Side-chain edits in a minibinder against a DUF4399 domain-containing protein

The target is a DUF4399 domain-containing protein from Nitrospinota: MKKFVQTSLLIPFLFAMGCAAQSGGMAGGEPPKVSAPAPQASVSQPGLTITQPRTMSDVPNEFEVCMDIQGYVVEPAKNGVNAGKGHHHLLVDVGLPADLSQPLAKDEHHIHMGDGSTCKTLKLDNGQHTITAVFAQGNHVPYNPPVTAAITVKVGPAS

The starting binder is: PYYFQVDDLDSDDDVVFVLDPEKGTLTVFSYDGDDENNGPKTYELDDSWKSITKKYTSKLGENLKVKLDGVELSSIEEMLDKMEELIQ

Modelled complex:
Amino acid sequence: MKKFVQTSLLIPFLFAMGCAAQSGGMAGGEPPKVSAPAPQASVSQPGLTITQPRTMSDVPNEFEVCMDIQGYVVEPAKNGVNAGKGHHHLLVDVGLPADLSQPLAKDEHHIHMGDGSTCKTLKLDNGQHTITAVFAQGNHVPYNPPVTAAITVKVGPAS
Amino acid sequence: PYYFQVDDLDSDDDVVFVLDPEKGTLTVFSYDGDDENNGPKTYELDDSWKSITKKYTSKLGENLKVKLDGVELSSIEEMLDKMEELIQ
């Protein structure tokens, strides 16, 4: 009875456009504002990047993971659910859950950064690990479509 | 489903209660710094729902903000009243 309302449509696209953009998000690809410069379109995509460590790098057992995000504003989870805002979670050796309508868990594989920090120190055992950053709303529910980035690191003694 | 969120304003801790009367479940997502491996827990809705809810909120501090689907409620007591109304 309450299921036939699906309304998350209203993203004023007008602002954040400086750097990364995608012109193919939905059908209806209205030219954003204007003429596309050549080669176009990638300019206004929002996006999440893990800025350190670099993927496939060797790292010690304790190391810092940092994120940068374009097109969104980082804030603490307790600020609530605010369009275009949120905070990071880190998923260690696990992927995004299939059900994006649920909050992300907090456990040994799901690291919460609800204070609005953009860097987190991890302690991992030796070996290869995959780290996925996920940007979530103040209720810890990911955005849909998801806003993520992933790297692989090699944890262990330096050579 | 209905999302009740309780934020501890004096810490970074919070709890989200996902109440699904159609499925007959209450799923609790805890973000408590003291409980690193407290993954989500799903409960079938029965007479214990209120005590379960109070158990998780009692782990937070005294300065709380409570929301139902993003709308602020005045208190834990109002949250419990809303949950009871929805559970019937």

Every structure and binding outcome here comes from prediction, and none has been measured.

The first trial makes the binder edit Phe29→Leu, which is predicted to hurt binding badly against the reference, meaning the best design so far, here the starting one. Phe29, on strand 3, rests against target Pro103. With leucine the binder cannot be placed reliably, so there are no new contacts to read. Aromatic faces stack well on proline rings, and leucine probably cannot stand in for one.

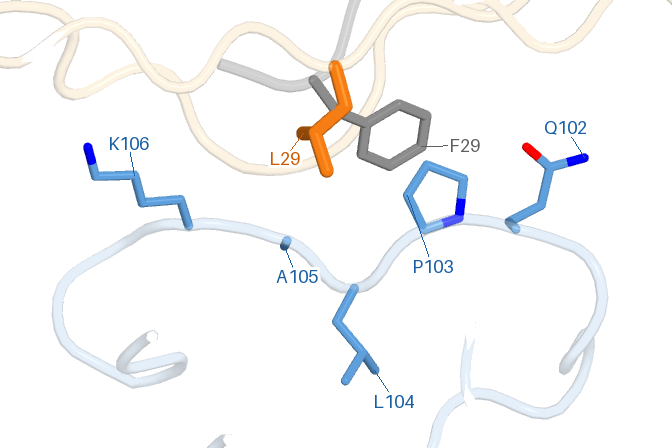
Phe29→Leu, with the old side chain in gray, the new one in orange, and target residues Gln102 to Lys106 in blue. In every panel, a dashed line is a polar contact in that particular model; the text counts only contacts that most of the models share.

The Val16→Ala variant, modelled with the target, looks like a much weaker binder. Val16 meets target Pro103 from strand 2, and alanine hardly reaches it. Binder Gln5 also loses its hydrogen bond to the target's Gly138 backbone and its packing on Asn139, so trimming this side chain seems to loosen the neighbouring strand too.

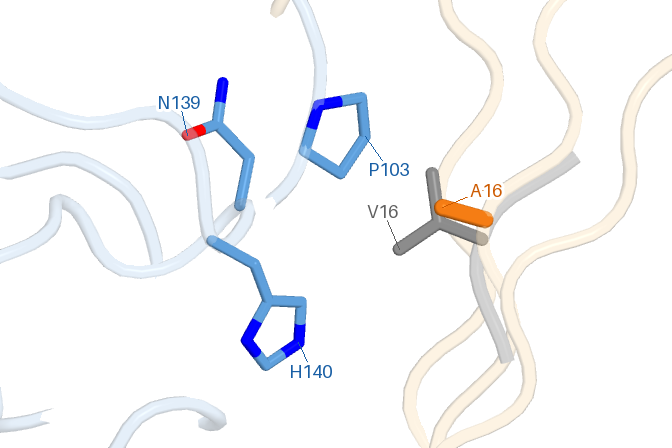
Val16→Ala beside target Pro103, Asn139 and His140.

Under Lys67→Phe, predicted affinity moves upward. The lysine, on strand 5, only grazes target Gly80, whereas the ring lies against both Asn79 and Gly80, plausibly because glycine leaves backbone exposed to a flat side chain. Binder Tyr3 also gains packing on target Ser101 and Val141, and binder Gln5 a hydrogen bond to the target's Ala77 backbone. This design becomes the reference.

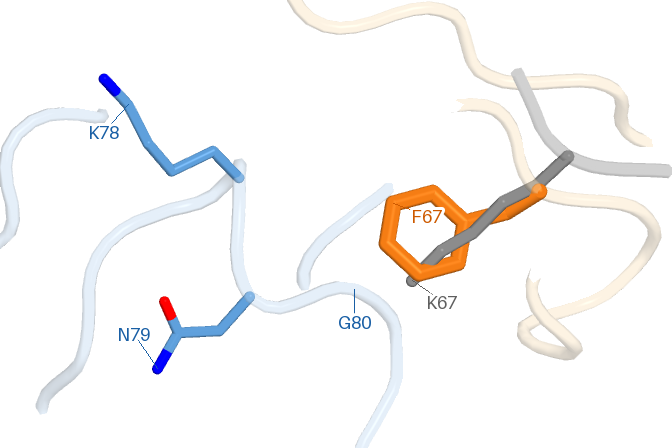
Lys67→Phe with target Lys78, Asn79 and Gly80.

Adding Gly33→Glu to the binder should make little difference to binding. This loop glycine brushes target Lys106, and the glutamate reaches out to hydrogen-bond with target His112. The bond may only repay the cost of ordering a flexible side chain and stripping its water. Gly33 stays.

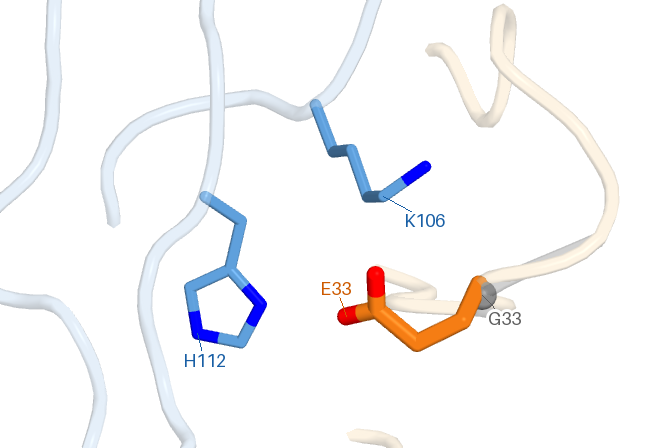
Gly33→Glu with target Lys106 and His112.

With Glu36→Pro, predicted binding holds steady against the reference. The backbone of Glu36, in the same binder loop, hydrogen-bonds to that of target Asp107 and Glu108. Proline, which has no amide hydrogen to donate, keeps no lasting contact, so those bonds appear dispensable. The edit is not kept.

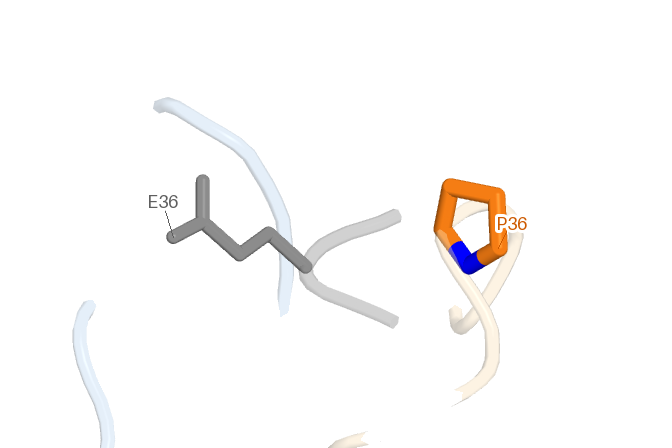
Glu36→Pro, with the old binder laid onto the new pose and no target residue near enough to draw.

Next consider Asn38→Leu, which leaves computed binding about where it was. A backbone hydrogen bond from this loop position to target Lys106 fades to a glancing contact, and binder Asp35 loses its own bond to that lysine. Binder Tyr31 gains packing on target Leu104, which may compensate. The reference keeps Asn38.

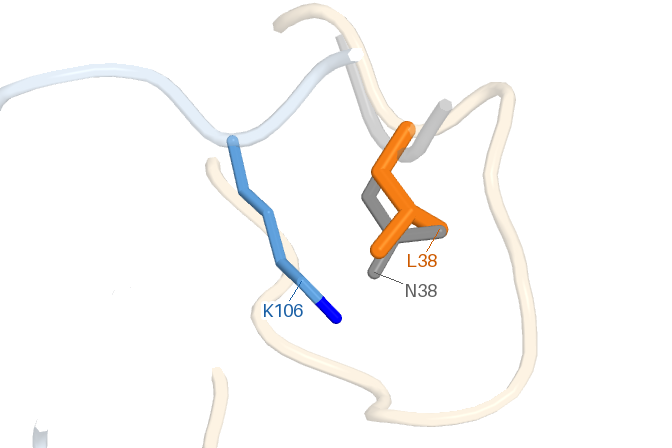
Asn38→Leu next to target Lys106.

Modelled in the complex, the Tyr31→Ser variant appears to bind far more weakly. Tyr31, on strand 3, lies against target Lys106, His112 and His140 and hydrogen-bonds to the Leu104 backbone. Serine keeps only the Lys106 contact, and binder Asp32 and Asp35 lose their backbone bonds to that lysine. Serine has a hydroxyl too, but presumably lacks the reach and bulk this site needs.

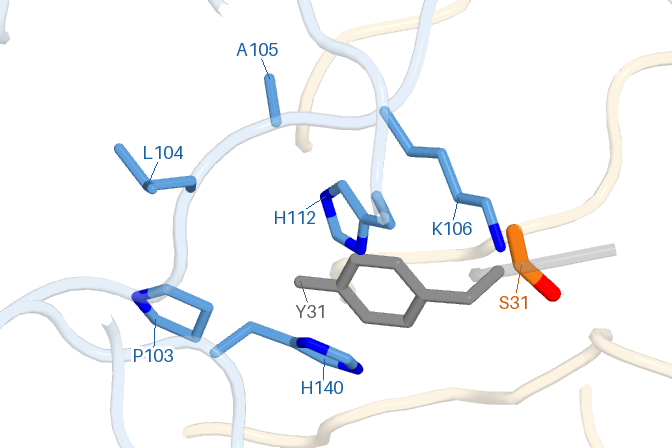
Tyr31→Ser among target Pro103 to Lys106, His112 and His140.

Under Tyr31→Trp, expected affinity falls steeply. Tryptophan lies against target Lys106 and Asp107, giving up both histidines and the bond to Leu104, while binder Asp32, Asp35 and Asn38 lose their backbone bonds to target Lys106. Taken with serine, this suggests that the site needs tyrosine's particular shape, with a hydroxyl at the end of a single ring.

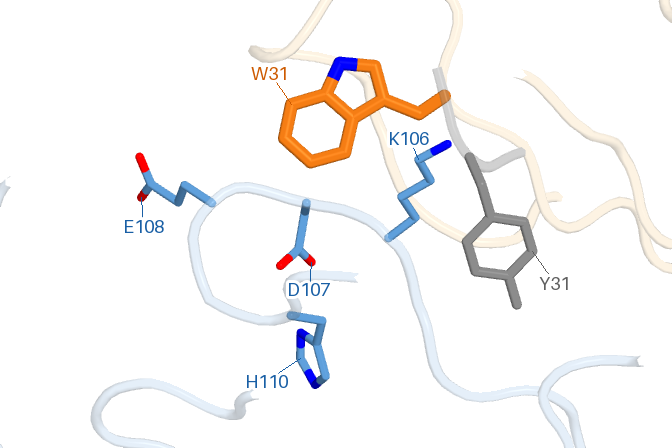
Tyr31→Trp, with the old binder laid onto the new pose, near target Lys106, Asp107, Glu108 and His110.

Putting Gln5→Tyr into the binder should make binding much weaker. From strand 1, Gln5 hydrogen-bonds to the target backbone at Ala77, Gly138 and Asn139. Tyrosine keeps the Ala77 and Gly138 bonds and packs against Gly138 and Asn139, but the Asn139 bond goes, as does the contact of binder Tyr3 with target Val141. These changes look small for such a loss; perhaps the slim amide fits between the target segments in a way a rigid ring cannot.

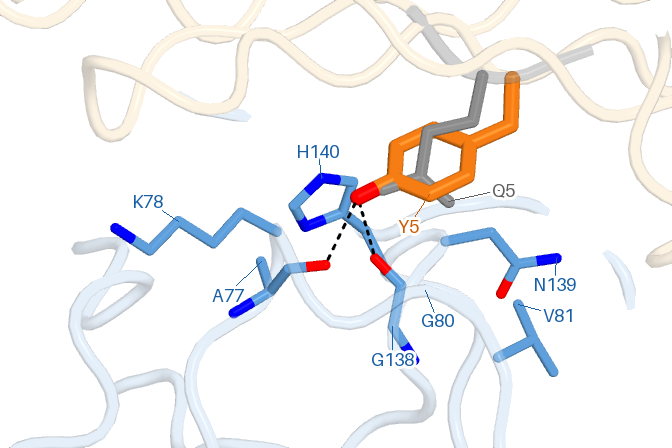
Gln5→Tyr with nearby target residues, including Ala77, Lys78, Gly138 and Asn139.

With Gly39→Thr, modelled binding stays level with the reference. Either residue at this loop position only skims target Lys106. Binder Asn37 picks up a contact with target Asp107, to no evident benefit, and the glycine is retained.

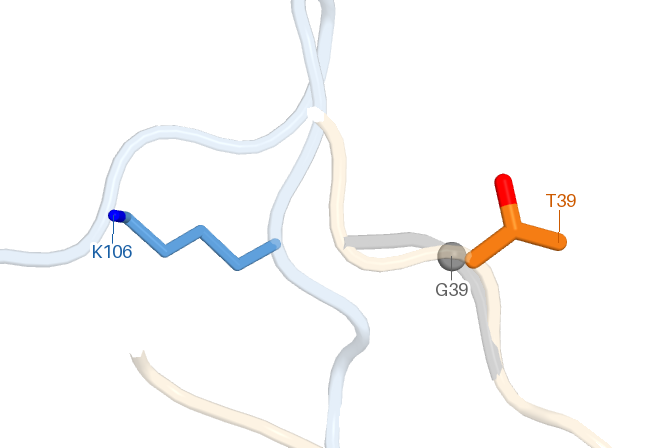
Gly39→Thr beside target Lys106.

Now take Asp35→Glu, which is predicted to help binding. The backbone of this loop aspartate bonds to target Lys106, while glutamate has no persistent contact with the target. Binder Asn38 trades its backbone bond with target Lys106 for packing on Asp107. The contacts do not explain the gain, but Glu35 joins Phe67 in the reference.

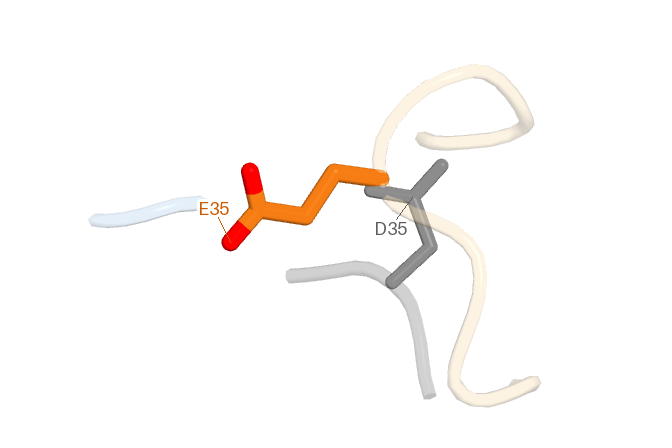
Asp35→Glu, with no target residue close enough to be shown.

The Asp12→Ala variant seems, in the model, no different as a binder. Asp12 sits in a loop against target Asp115, and alanine keeps the contact while removing the repulsion between like charges. Other losses may offset that relief: binder Ser11 and Asp32 give up backbone bonds to target Lys78 and Lys106 respectively, and binder Asn38 leaves target Asp107. Asp12 remains.

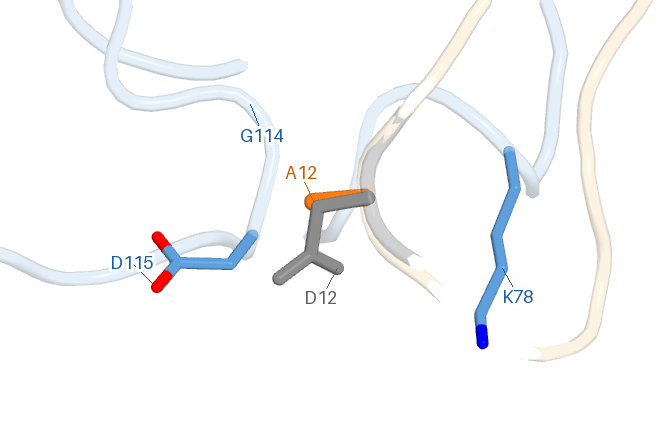
Asp12→Ala with target Lys78, Gly114 and Asp115.

Under Gly70→Met, computed affinity drops sharply. The loop glycine lightly touches target Val81, whereas methionine finds no stable partner and the binder shifts on the target. Binder Gln5 loses its bond to target Ala77, and binder Leu9 its bond and packing with target Lys78. New contacts, including a salt bridge from binder Asp12 to that lysine, do not make up for it. The loop may depend on glycine's small size or unusual backbone angles.

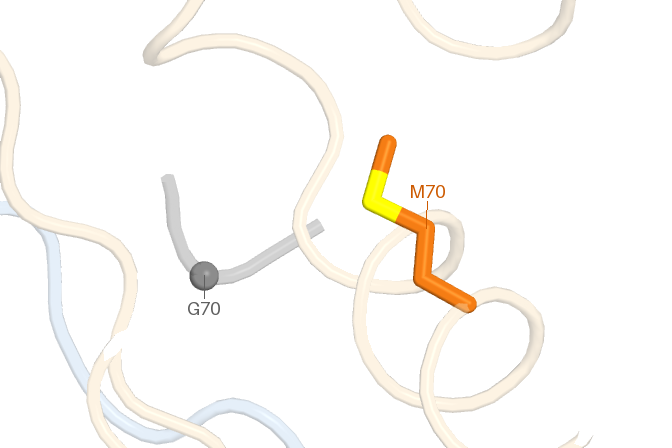
Gly70→Met, with the old binder superposed on the new pose and no target residue within drawing range.

Adding Asp7→Ala should make binding tighter. Both side chains lie against target Lys78 from strand 1. The aspartate makes no salt bridge there, so alanine may offer the contact without the cost of partly burying a charge. Binder Phe67 regains packing on target Asn79, though binder Ser11 loses its backbone bond to target Lys78. Ala7 is carried into the reference.

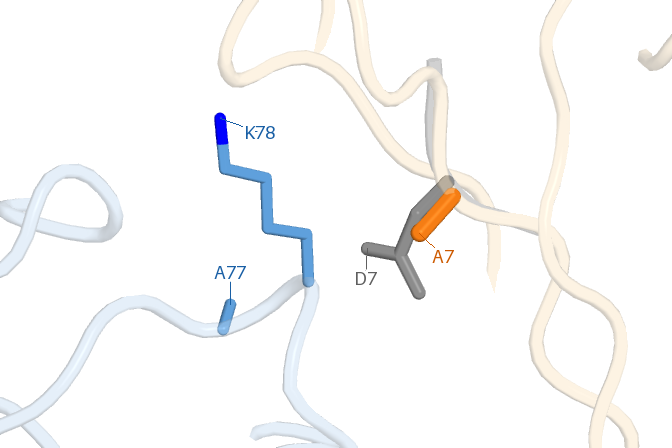
Asp7→Ala against target Ala77 and Lys78.

With Val18→Leu, predicted binding is on a par with the reference. On strand 2, valine touches target Pro103, and the longer leucine meets Gln102 instead. Binder Pro40 gains contact with target Ala105 as binder Phe67 loses target Asn79. It looks like an even exchange, and Val18 stays.

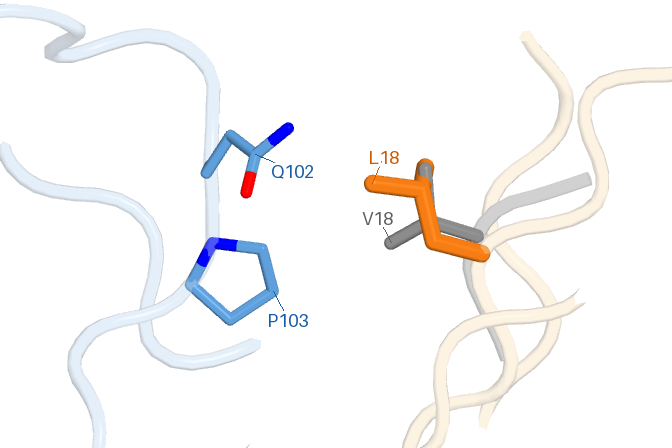
Val18→Leu with target Gln102 and Pro103.

Turn to Ser11→Tyr, which is not expected to change binding. The loop serine is at the edge of contact with target Lys78, and tyrosine settles on nothing in the target. A large ring apparently adds little without a surface to lie on, and the edit is set aside.

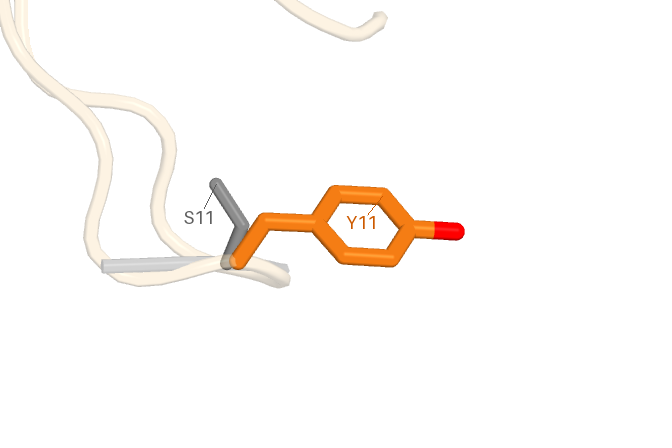
Ser11→Tyr, with the old binder overlaid on the new pose and no target residue near enough to show.

The Gly39→Thr variant, modelled now on the reference carrying Glu35 and Ala7, again seems no different as a binder. Here both residues make a backbone hydrogen bond with target Lys106, and threonine adds packing on Ala105 and Lys106. That lysine gains a salt bridge from binder Asp32 and backbone bonds from Asp34 and Asn37, while losing packing from Asn38. More contacts along this loop need not mean tighter predicted binding, and the edit is not kept.

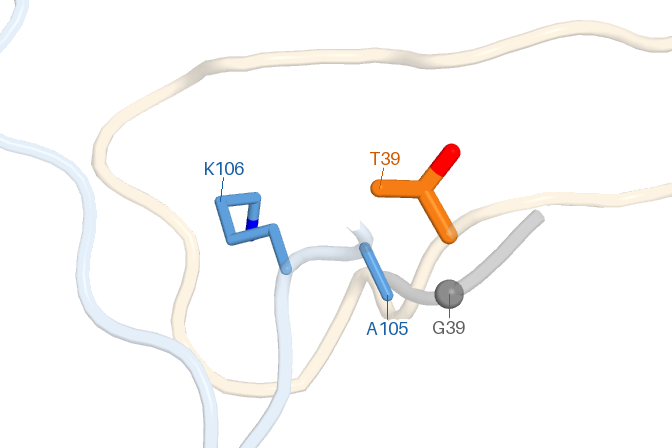
Gly39→Thr with target Ala105 and Lys106.

Under Phe29→Tyr, predicted affinity hardly moves. The ring still rests on target Pro103, and the new side chain adds a hydrogen bond to target Gln102, perhaps no better than those both would make with water. Set beside leucine, this points to the aromatic ring as what matters here. The reference keeps Phe29.

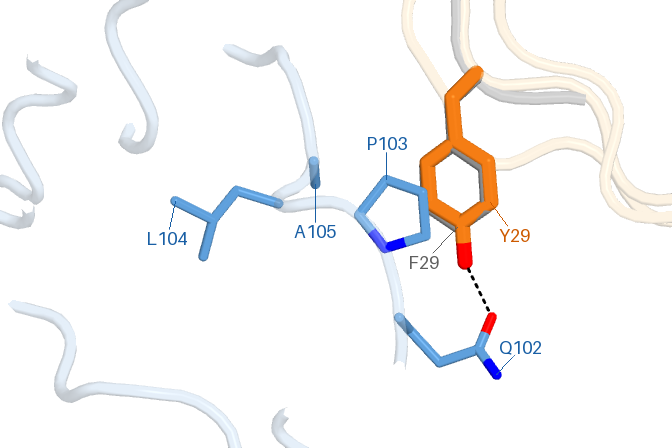
Phe29→Tyr with target Gln102, Pro103, Leu104 and Ala105.

The best design overall carries Asp7→Ala, Asp35→Glu and Lys67→Phe, has a confidently modelled interface, and is predicted to bind far better than the start: PYYFQVADLDSDDDVVFVLDPEKGTLTVFSYDGDEENNGPKTYELDDSWKSITKKYTSKLGENLKVFLDGVELSSIEEMLDKMEELIQ

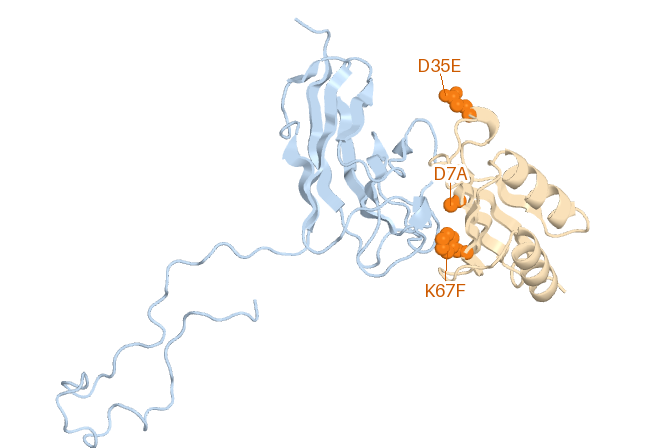
The whole final complex, with the target in pale blue, the binder in pale orange, and side chains that differ from the start as orange spheres.

The predictions favor a binder that covers target Pro103 with a hydrophobic patch: an aromatic ring at binder position 29, valine rather than alanine at 16, and valine at 18, where leucine is also tolerated. Beside it they favor tyrosine at 31, bonding to the target's Leu104 backbone and lying against Lys106, His112 and His140. Binder Tyr3 and Asp14 hydrogen-bond to target Ser101 and His140 respectively, though no trial tests them.

Along target Ala77 to Gly80, the models prefer glutamine at binder position 5, bridging to the target's Gly138 backbone, a small uncharged residue at 7 against target Lys78, and phenylalanine at 67 over target Asn79 and Gly80. Glutamate is also preferred to aspartate at 35, for reasons the contacts do not reveal.

In the binder, the predictions argue against removing the ring at 29, shrinking Val16, swapping Tyr31 for something smaller or larger, and adding bulk at Gln5 or Gly70. They offer little reward for extra hydrogen bonds from the loop that faces target Lys106.